The target is an ArnR1-like winged helix-turn-helix domain-containing protein from Acidilobus.

Target sequence: MEQVLSRSPPRSRLKIYYDVLKSIADENGRARFSHVLSSANLPYDRFIMYLSELEEKGFIIEERGNDGNYLVLTEKGMNFYRELRRMDYFLRGFGLSL

Starting antibody Fv: VH: QVQLQESGPGLVKPSETLSLTCTVSGFSVSDYLLHWVRQAPGKGLEWLGVIFPGGGTSYNTPFTSRLTISVDTSKNQFSLKLSSVTAADTAVYYCARPDSRDLEHWGQGTLVTVSS VL: EIVLTQSPDFQSVTPKEKVTITCRASQSVRNLLHWYQQKPDQSPKLLIKHAKKLESGIPSRFSGSGSGTDFTLTINSLEAEDAATYYCQQGLRLPLTFGQGTKLEIK

Predicted complex (target, then binder):
Amino acid sequence: MEQVLSRSPPRSRLKIYYDVLKSIADENGRARFSHVLSSANLPYDRFIMYLSELEEKGFIIEERGNDGNYLVLTEKGMNFYRELRRMDYFLRGFGLSL
Amino acid sequence: QVQLQESGPGLVKPSETLSLTCTVSGFSVSDYLLHWVRQAPGKGLEWLGVIFPGGGTSYNTPFTSRLTISVDTSKNQFSLKLSSVTAADTAVYYCARPDSRDLEHWGQGTLVTVSS
Amino acid sequence: EIVLTQSPDFQSVTPKEKVTITCRASQSVRNLLHWYQQKPDQSPKLLIKHAKKLESGIPSRFSGSGSGTDFTLTINSLEAEDAATYYCQQGLRLPLTFGQGTKLEIK
Repeated sequence: MEQVLSRSPPRSRLKIYYDVLKSIADENGRARFSHVLSSANLPYDRFIMYLSELEEKGFIIEERGNDGNYLVLTEKGMNFYRELRRMDYFLRGFGLSL
Repeated sequence: QVQLQESGPGLVKPSETLSLTCTVSGFSVSDYLLHWVRQAPGKGLEWLGVIFPGGGTSYNTPFTSRLTISVDTSKNQFSLKLSSVTAADTAVYYCARPDSRDLEHWGQGTLVTVSS
Repeated sequence: EIVLTQSPDFQSVTPKEKVTITCRASQSVRNLLHWYQQKPDQSPKLLIKHAKKLESGIPSRFSGSGSGTDFTLTINSLEAEDAATYYCQQGLRLPLTFGQGTKLEIK
């Protein structure tokens, strides 16, 4: 169902966290800022807010690389992501999702 | 080494279009947010806009009708066009690339004078 | 638009003294407040990001503090080479905005 004049349903905060964490996890736990921004499908201002929240929770850190900083999942962040992934899988068995 | 360098005409006539190019090395223009910032002589820094990976843009409110930022991936360049310029657009123009949410890497700047 | 107001606009200071520059945001920018140094005829140079994180290669006499709306850049023992204009910048919301600048001169 694709409607040019309608918006996609807003994602919950938890779903947004999951999507952001997943985009890093899919890059072996280490991804460029711009990759994560693009994958999150959020306006810049909103992405920055959620990223800051995830960093404050200790799930994501920045790591200096050769060509810029990378976003990196901490052990705490990876564990949180795995629990969300398990929850999402469980919910899909009932026709639900995050 | 991350490097950025602005180029373009130093003099532009009023009402014409100011056109600048930023040539980069050490990274691909398609992988980073890319910003333009300017500074009128003796004045502060003014953010003009950004181009995102994928081609989306966001412009500072006063410039939304006059500013175009674009990328040329084959040349590893991005550009600024500012239409209908006046003397108020005389400034040093900088291109900049963040590491994430800062502006870590700057070009050296190029002065553009708008004068008859 | 988030307005950043720096204080003072200008300060003439003696070498070896402590210098404090403030930046006040019109609304919270969390810790996404950055400080730049700009010397005459040069591009801005990032000194401190995320309010408090000193960039590599920046002397330890520079420090930043604050969060939310009130931020401070401190130079603990001013050197002659620190004569420059200093800008704060918020990275939370577009449009990105800068403070009006603080010019430091050596007496």

All structures and binding outcomes here come from computation, and none has been measured.

## Round 1: heavy-chain S100P+D102E

With heavy-chain S100P+D102E (numbered sequentially along each chain), the modelled interface improves greatly, and this variant becomes the incumbent. Both positions lie in CDR-H3. S100 rests against target F33 and hydrogen bonds to target E62, while proline gives up that bond and packs against both. D102 has no steady contact, and E102 sits near the like charge of target E62.

Nearby, heavy-chain D99 gains contact with target G68 and backbone-mediated hydrogen bonds with target N69. Light-chain R30 loses its salt bridge to target E53, and light-chain K49 is no longer close to the positive target R64. Proline may stiffen the loop in a useful shape, but neither mutation can be credited alone.

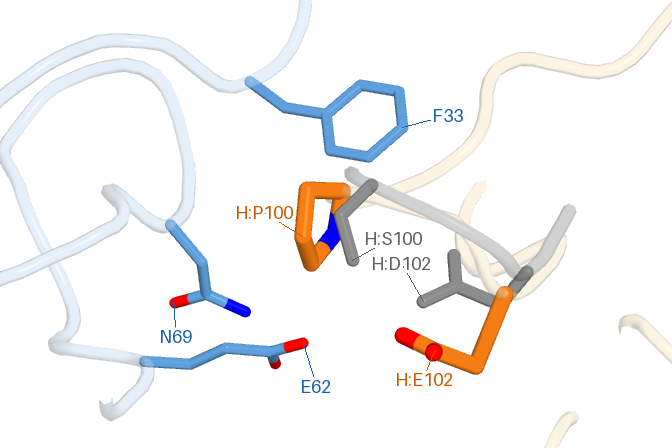
Heavy-chain S100P+D102E, with old side chains in gray, new ones in orange, and target F33, E62 and N69 in blue. Each close-up shows one of several predicted models, with close polar atoms joined by dashes; the description keeps to bonds found in a majority of the models.

## Round 2: heavy-chain D99S

Heavy-chain D99S is predicted to be severely damaging. In the incumbent, this aspartate lies against target G68 and N69 and hydrogen bonds with the latter. The serine variant cannot be placed reliably on the target, so its contacts are unknown. A shorter, neutral side chain may hold this stretch of the target less well.

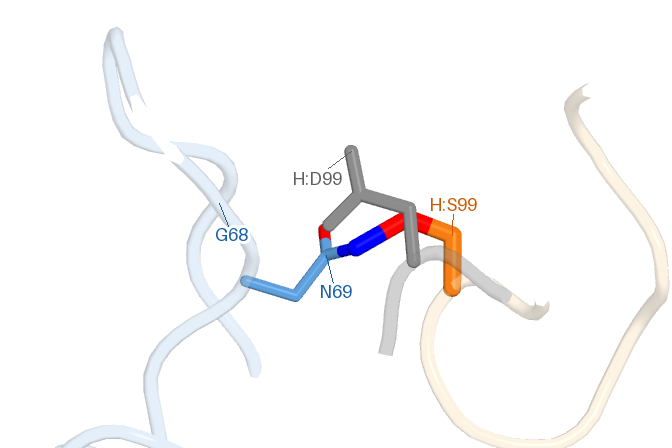
Heavy-chain D99S beside target G68 and N69.

## Round 3: heavy-chain D99N + light-chain L32Y

Heavy-chain D99N + light-chain L32Y is computed to be highly unfavorable, with no dependable binding geometry. Asparagine keeps roughly the shape of aspartate beside target G68 and N69 but removes the charge. In CDR-L1, tyrosine adds bulk where leucine only grazes target I48 and S52. Either change could be responsible.

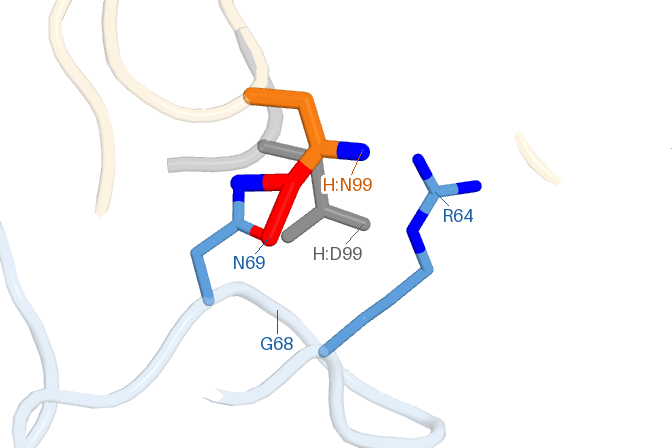
Heavy-chain D99N with target R64, G68 and N69.

## Round 4: heavy-chain P100D

The modelled interface deteriorates sharply with heavy-chain P100D. Proline sits against target F33 and E62, and no convincing complex emerges once it is replaced. Aspartate frees the backbone and would put a negative charge beside an aromatic ring and a glutamate, a plausible mismatch.

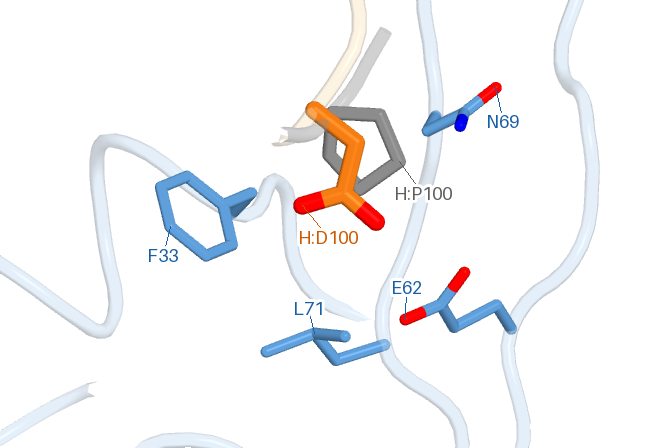
Heavy-chain P100D among target F33, E62, N69 and L71.

## Round 5: heavy-chain D99S + light-chain R30L

The variant carrying heavy-chain D99S + light-chain R30L is predicted to bind far more weakly, and its placement is uncertain. In CDR-L1, R30 hydrogen bonds to target S52 and forms a salt bridge with target E56, neither of which a leucine side chain can do. However, D99S alone already causes a large setback, so the cost of R30L is unknown.

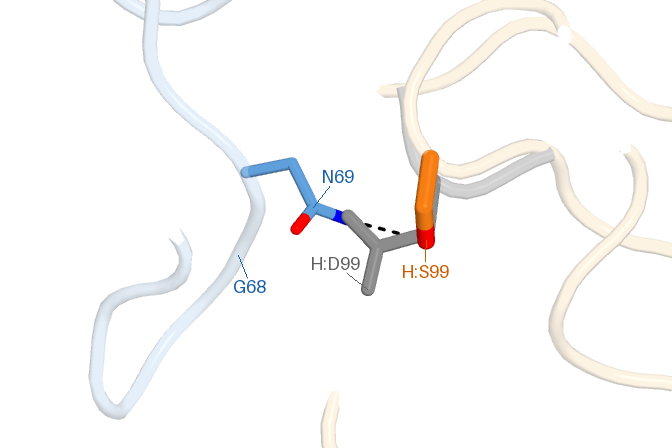
Heavy-chain D99S next to target G68 and N69.

## Round 6: heavy-chain D31Y+P100R

Heavy-chain D31Y+P100R is computed to be strongly unfavorable and yields no trustworthy complex. D31, in CDR-H1, forms a salt bridge with target R32 and a backbone hydrogen bond to target S34. Tyrosine would forfeit the charge pairing. Arginine at heavy-chain 100 might seem suited to target E62, but it replaces a compact ring with a long, flexible chain. The two effects cannot be separated.

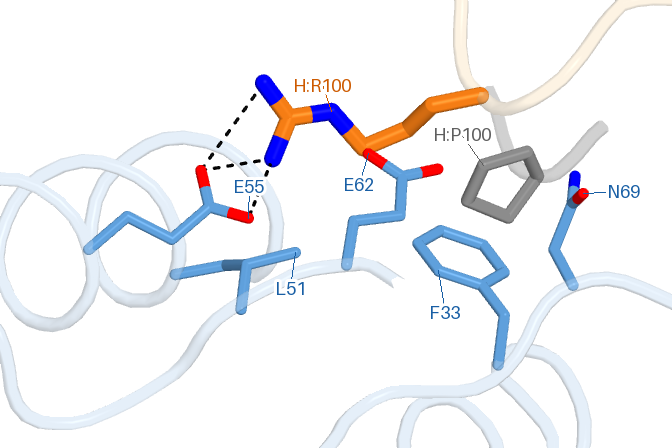
Heavy-chain P100R with target F33, L51, E55, E62 and N69.

## Round 7: heavy-chain Y32N+R101M

With heavy-chain Y32N+R101M, the modelled interface deteriorates badly, leaving no clear binding mode. Y32, in CDR-H1, hydrogen bonds to the backbone of target D67. R101, in CDR-H3, lies along target F33, I48 and L51 and forms salt bridges with target E55 and E62. Methionine could supply nonpolar contact but no charge, making it a plausible culprit, though the pair does not isolate it.

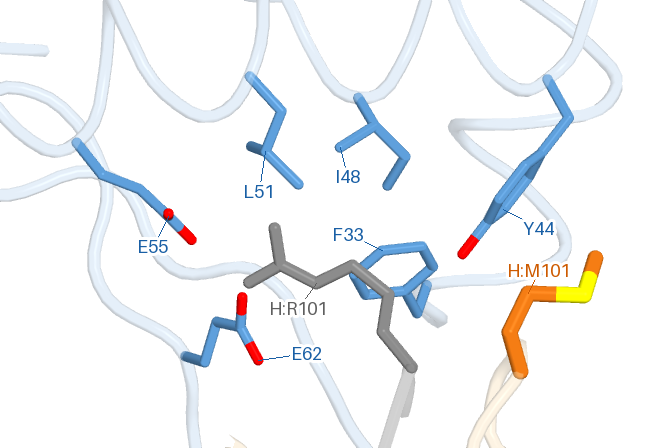
Heavy-chain R101M among target F33, Y44, I48, L51, E55 and E62.

## Round 8: heavy-chain Y32K

Heavy-chain Y32K is predicted to be very damaging. The tyrosine that bonds to the backbone of target D67 is gone, and the variant finds no reliable position. Lysine's positive charge may be unwelcome near target R32.

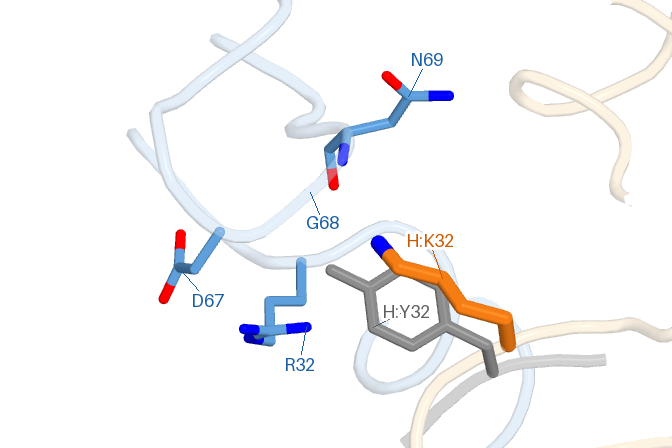
Heavy-chain Y32K beside target R32, D67, G68 and N69.

## Round 9: light-chain R93Q

Light-chain R93Q is predicted to be advantageous and joins the incumbent. At this CDR-L3 position, arginine and glutamine both lean against target D45. The arginine has no salt bridge there to lose, but the contacts do not explain the gain.

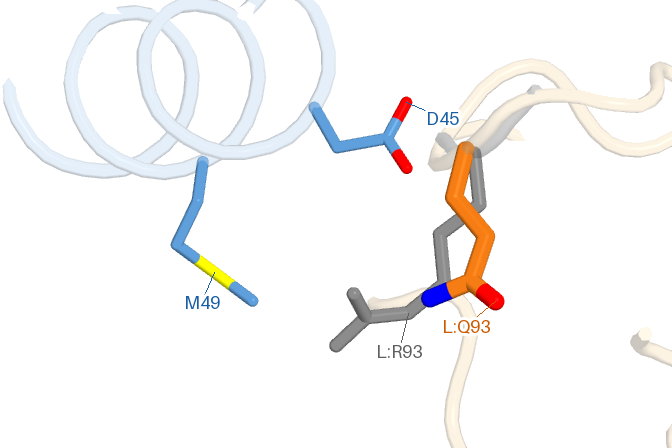
Light-chain R93Q with target D45 and M49.

## Round 10: heavy-chain P100L

Heavy-chain P100L gives a design predicted to bind much more weakly. Leucine could in principle replace proline's nonpolar contact with target F33, yet no well-defined complex results. Acidic and hydrophobic replacements have now each fared poorly alone, suggesting that proline's compact shape or backbone constraint matters.

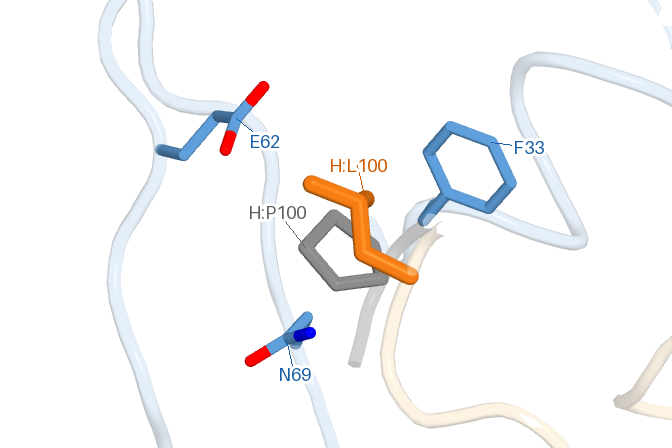
Heavy-chain P100L near target F33, E62 and N69.

## Round 11: heavy-chain P98Q

The modelled interface improves with heavy-chain P98Q, which is carried into the incumbent. This CDR-H3 proline makes no lasting target contact, whereas glutamine hydrogen bonds to target Y44. Heavy-chain P100 also gains contact with target N69, while heavy-chain Y32 loses a hydrogen bond to target D67 but keeps its bond to that residue's backbone. The gain may reflect the amide's reach, a subtle loop adjustment, or both.

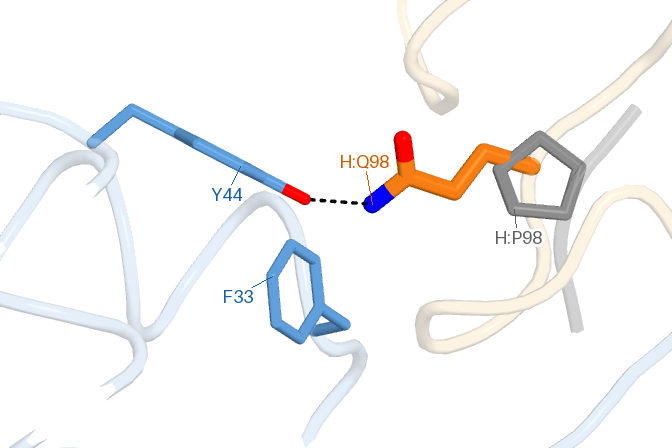
Heavy-chain P98Q beside target F33 and Y44.

## Round 12: heavy-chain Y32H+D99S

Heavy-chain Y32H+D99S is computed to be very unfavorable. In the incumbent, Y32 hydrogen bonds to target R32 and the D67 backbone, but histidine only brushes them. S99 bonds to target N69 through its own backbone and lacks aspartate's close fit against G68 and N69. Light-chain K49 also loses a salt bridge to target E62. Loosening neighboring contacts together may explain the size of the drop.

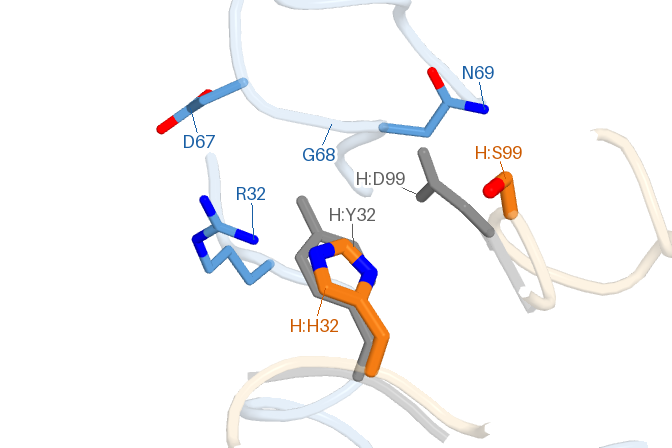
Heavy-chain Y32H+D99S with target R32, D67, G68 and N69.

## Round 13: heavy-chain Y32N

On its own, heavy-chain Y32N is predicted to be tolerated, with no real change, so the incumbent stays. Asparagine loses tyrosine's hydrogen bonds and only skims target R32, which now lies near the like-charged heavy-chain R97. Those bonds therefore seem dispensable here, and the Y32K result may owe more to lysine itself. Suspicion in round 7 also shifts toward R101M, although the background has since changed.

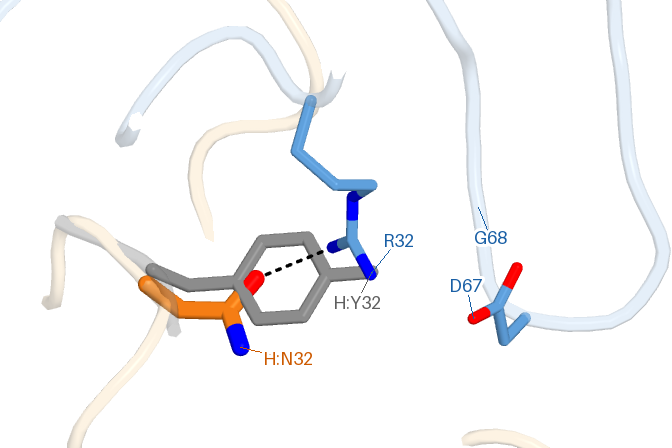
Heavy-chain Y32N near target R32, D67 and G68.

## Round 14: light-chain K49R

Light-chain K49R is computed to be roughly neutral and is not kept. At this framework position, both side chains form a salt bridge with target E62. Arginine also approaches the positive target R64, which may offset any benefit of its broader charged group.

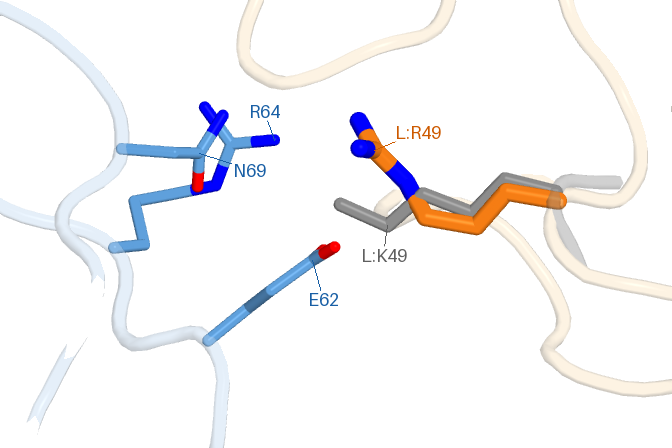
Light-chain K49R with target E62, R64 and N69.

## Round 15: heavy-chain R97K

Heavy-chain R97K leaves the modelled interface about as good as before, and the incumbent stands. The CDR-H3 arginine hydrogen bonds to the backbone of target D67, while lysine makes no persistent contact. Light-chain H50 gains a hydrogen bond to target E62. Either that compensates, or the original bond contributes little.

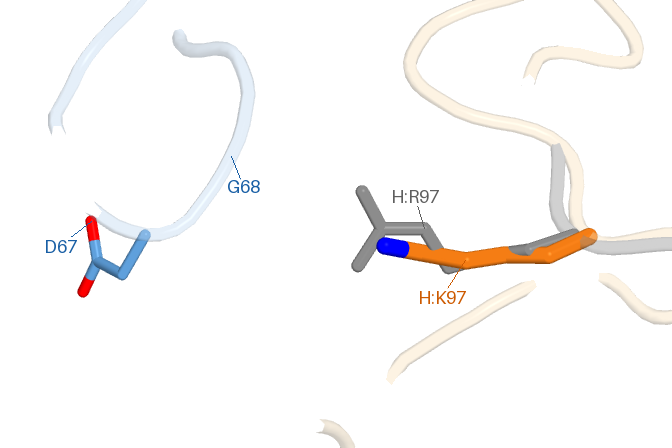
Heavy-chain R97K beside target D67 and G68.

## Round 16: heavy-chain D99S

Made in the current incumbent, heavy-chain D99S is predicted to be damaging, though less severely than in round 2, and is dropped. Serine keeps a hydrogen bond to the backbone of target N69 but loses the bond to its side chain and the snug contact with G68 and N69. Light-chain L92 loses contact with target M49, while light-chain H50 gains a hydrogen bond to target E62. Serine appears to do only part of aspartate's job.

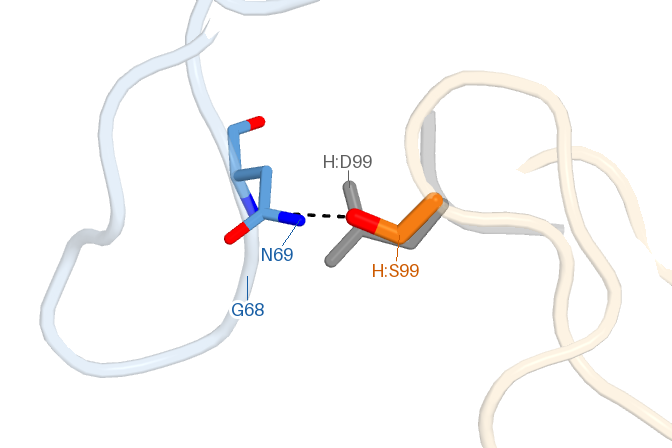
Heavy-chain D99S alongside target G68 and N69.

## The resulting design

The best design carries heavy-chain P98Q+S100P+D102E and light-chain R93Q. It is predicted to bind far more tightly than the start, with a confidently modelled interface.

Final sequence: VH: QVQLQESGPGLVKPSETLSLTCTVSGFSVSDYLLHWVRQAPGKGLEWLGVIFPGGGTSYNTPFTSRLTISVDTSKNQFSLKLSSVTAADTAVYYCARQDPRELEHWGQGTLVTVSS VL: EIVLTQSPDFQSVTPKEKVTITCRASQSVRNLLHWYQQKPDQSPKLLIKHAKKLESGIPSRFSGSGSGTDFTLTINSLEAEDAATYYCQQGLQLPLTFGQGTKLEIK

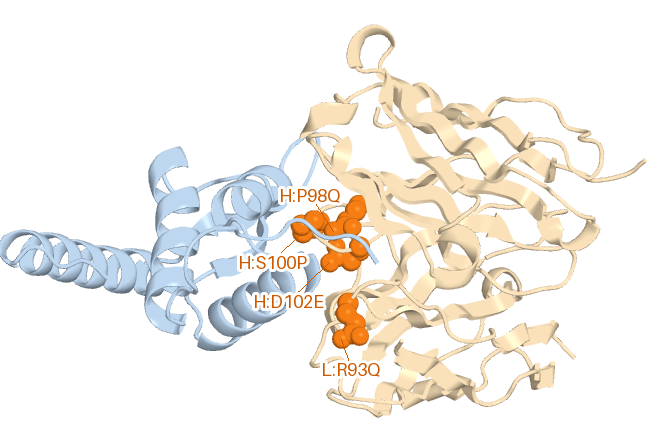
The final complex, with the target in pale blue, the antibody in pale orange and the mutated side chains as orange spheres.

## What this target wants

The predictions favor an interface centered on heavy-chain CDR-H3: glutamine at 98 to reach target Y44, aspartate at 99 against target G68 and N69, and proline at 100 against target F33 and E62. Heavy-chain R101 spans a hydrophobic patch and the acidic target E55 and E62, so a long, positive side chain looks appropriate, though it is never varied alone. The separate value of heavy-chain E102 is unknown.

Around this center, heavy-chain L33 and F52 and light-chain L94 provide untested nonpolar contacts near target Y44. Light-chain R30, K49 and E55 complement the charges of target E56, E62 and R64, respectively. Glutamine is favored over arginine at light-chain 93.

The predictions allow asparagine at heavy-chain 32, lysine at heavy-chain 97 and arginine at light-chain 49. On the heavy chain, they argue against lysine at 32, serine at 99, and trading the proline at 100 for aspartate or leucine.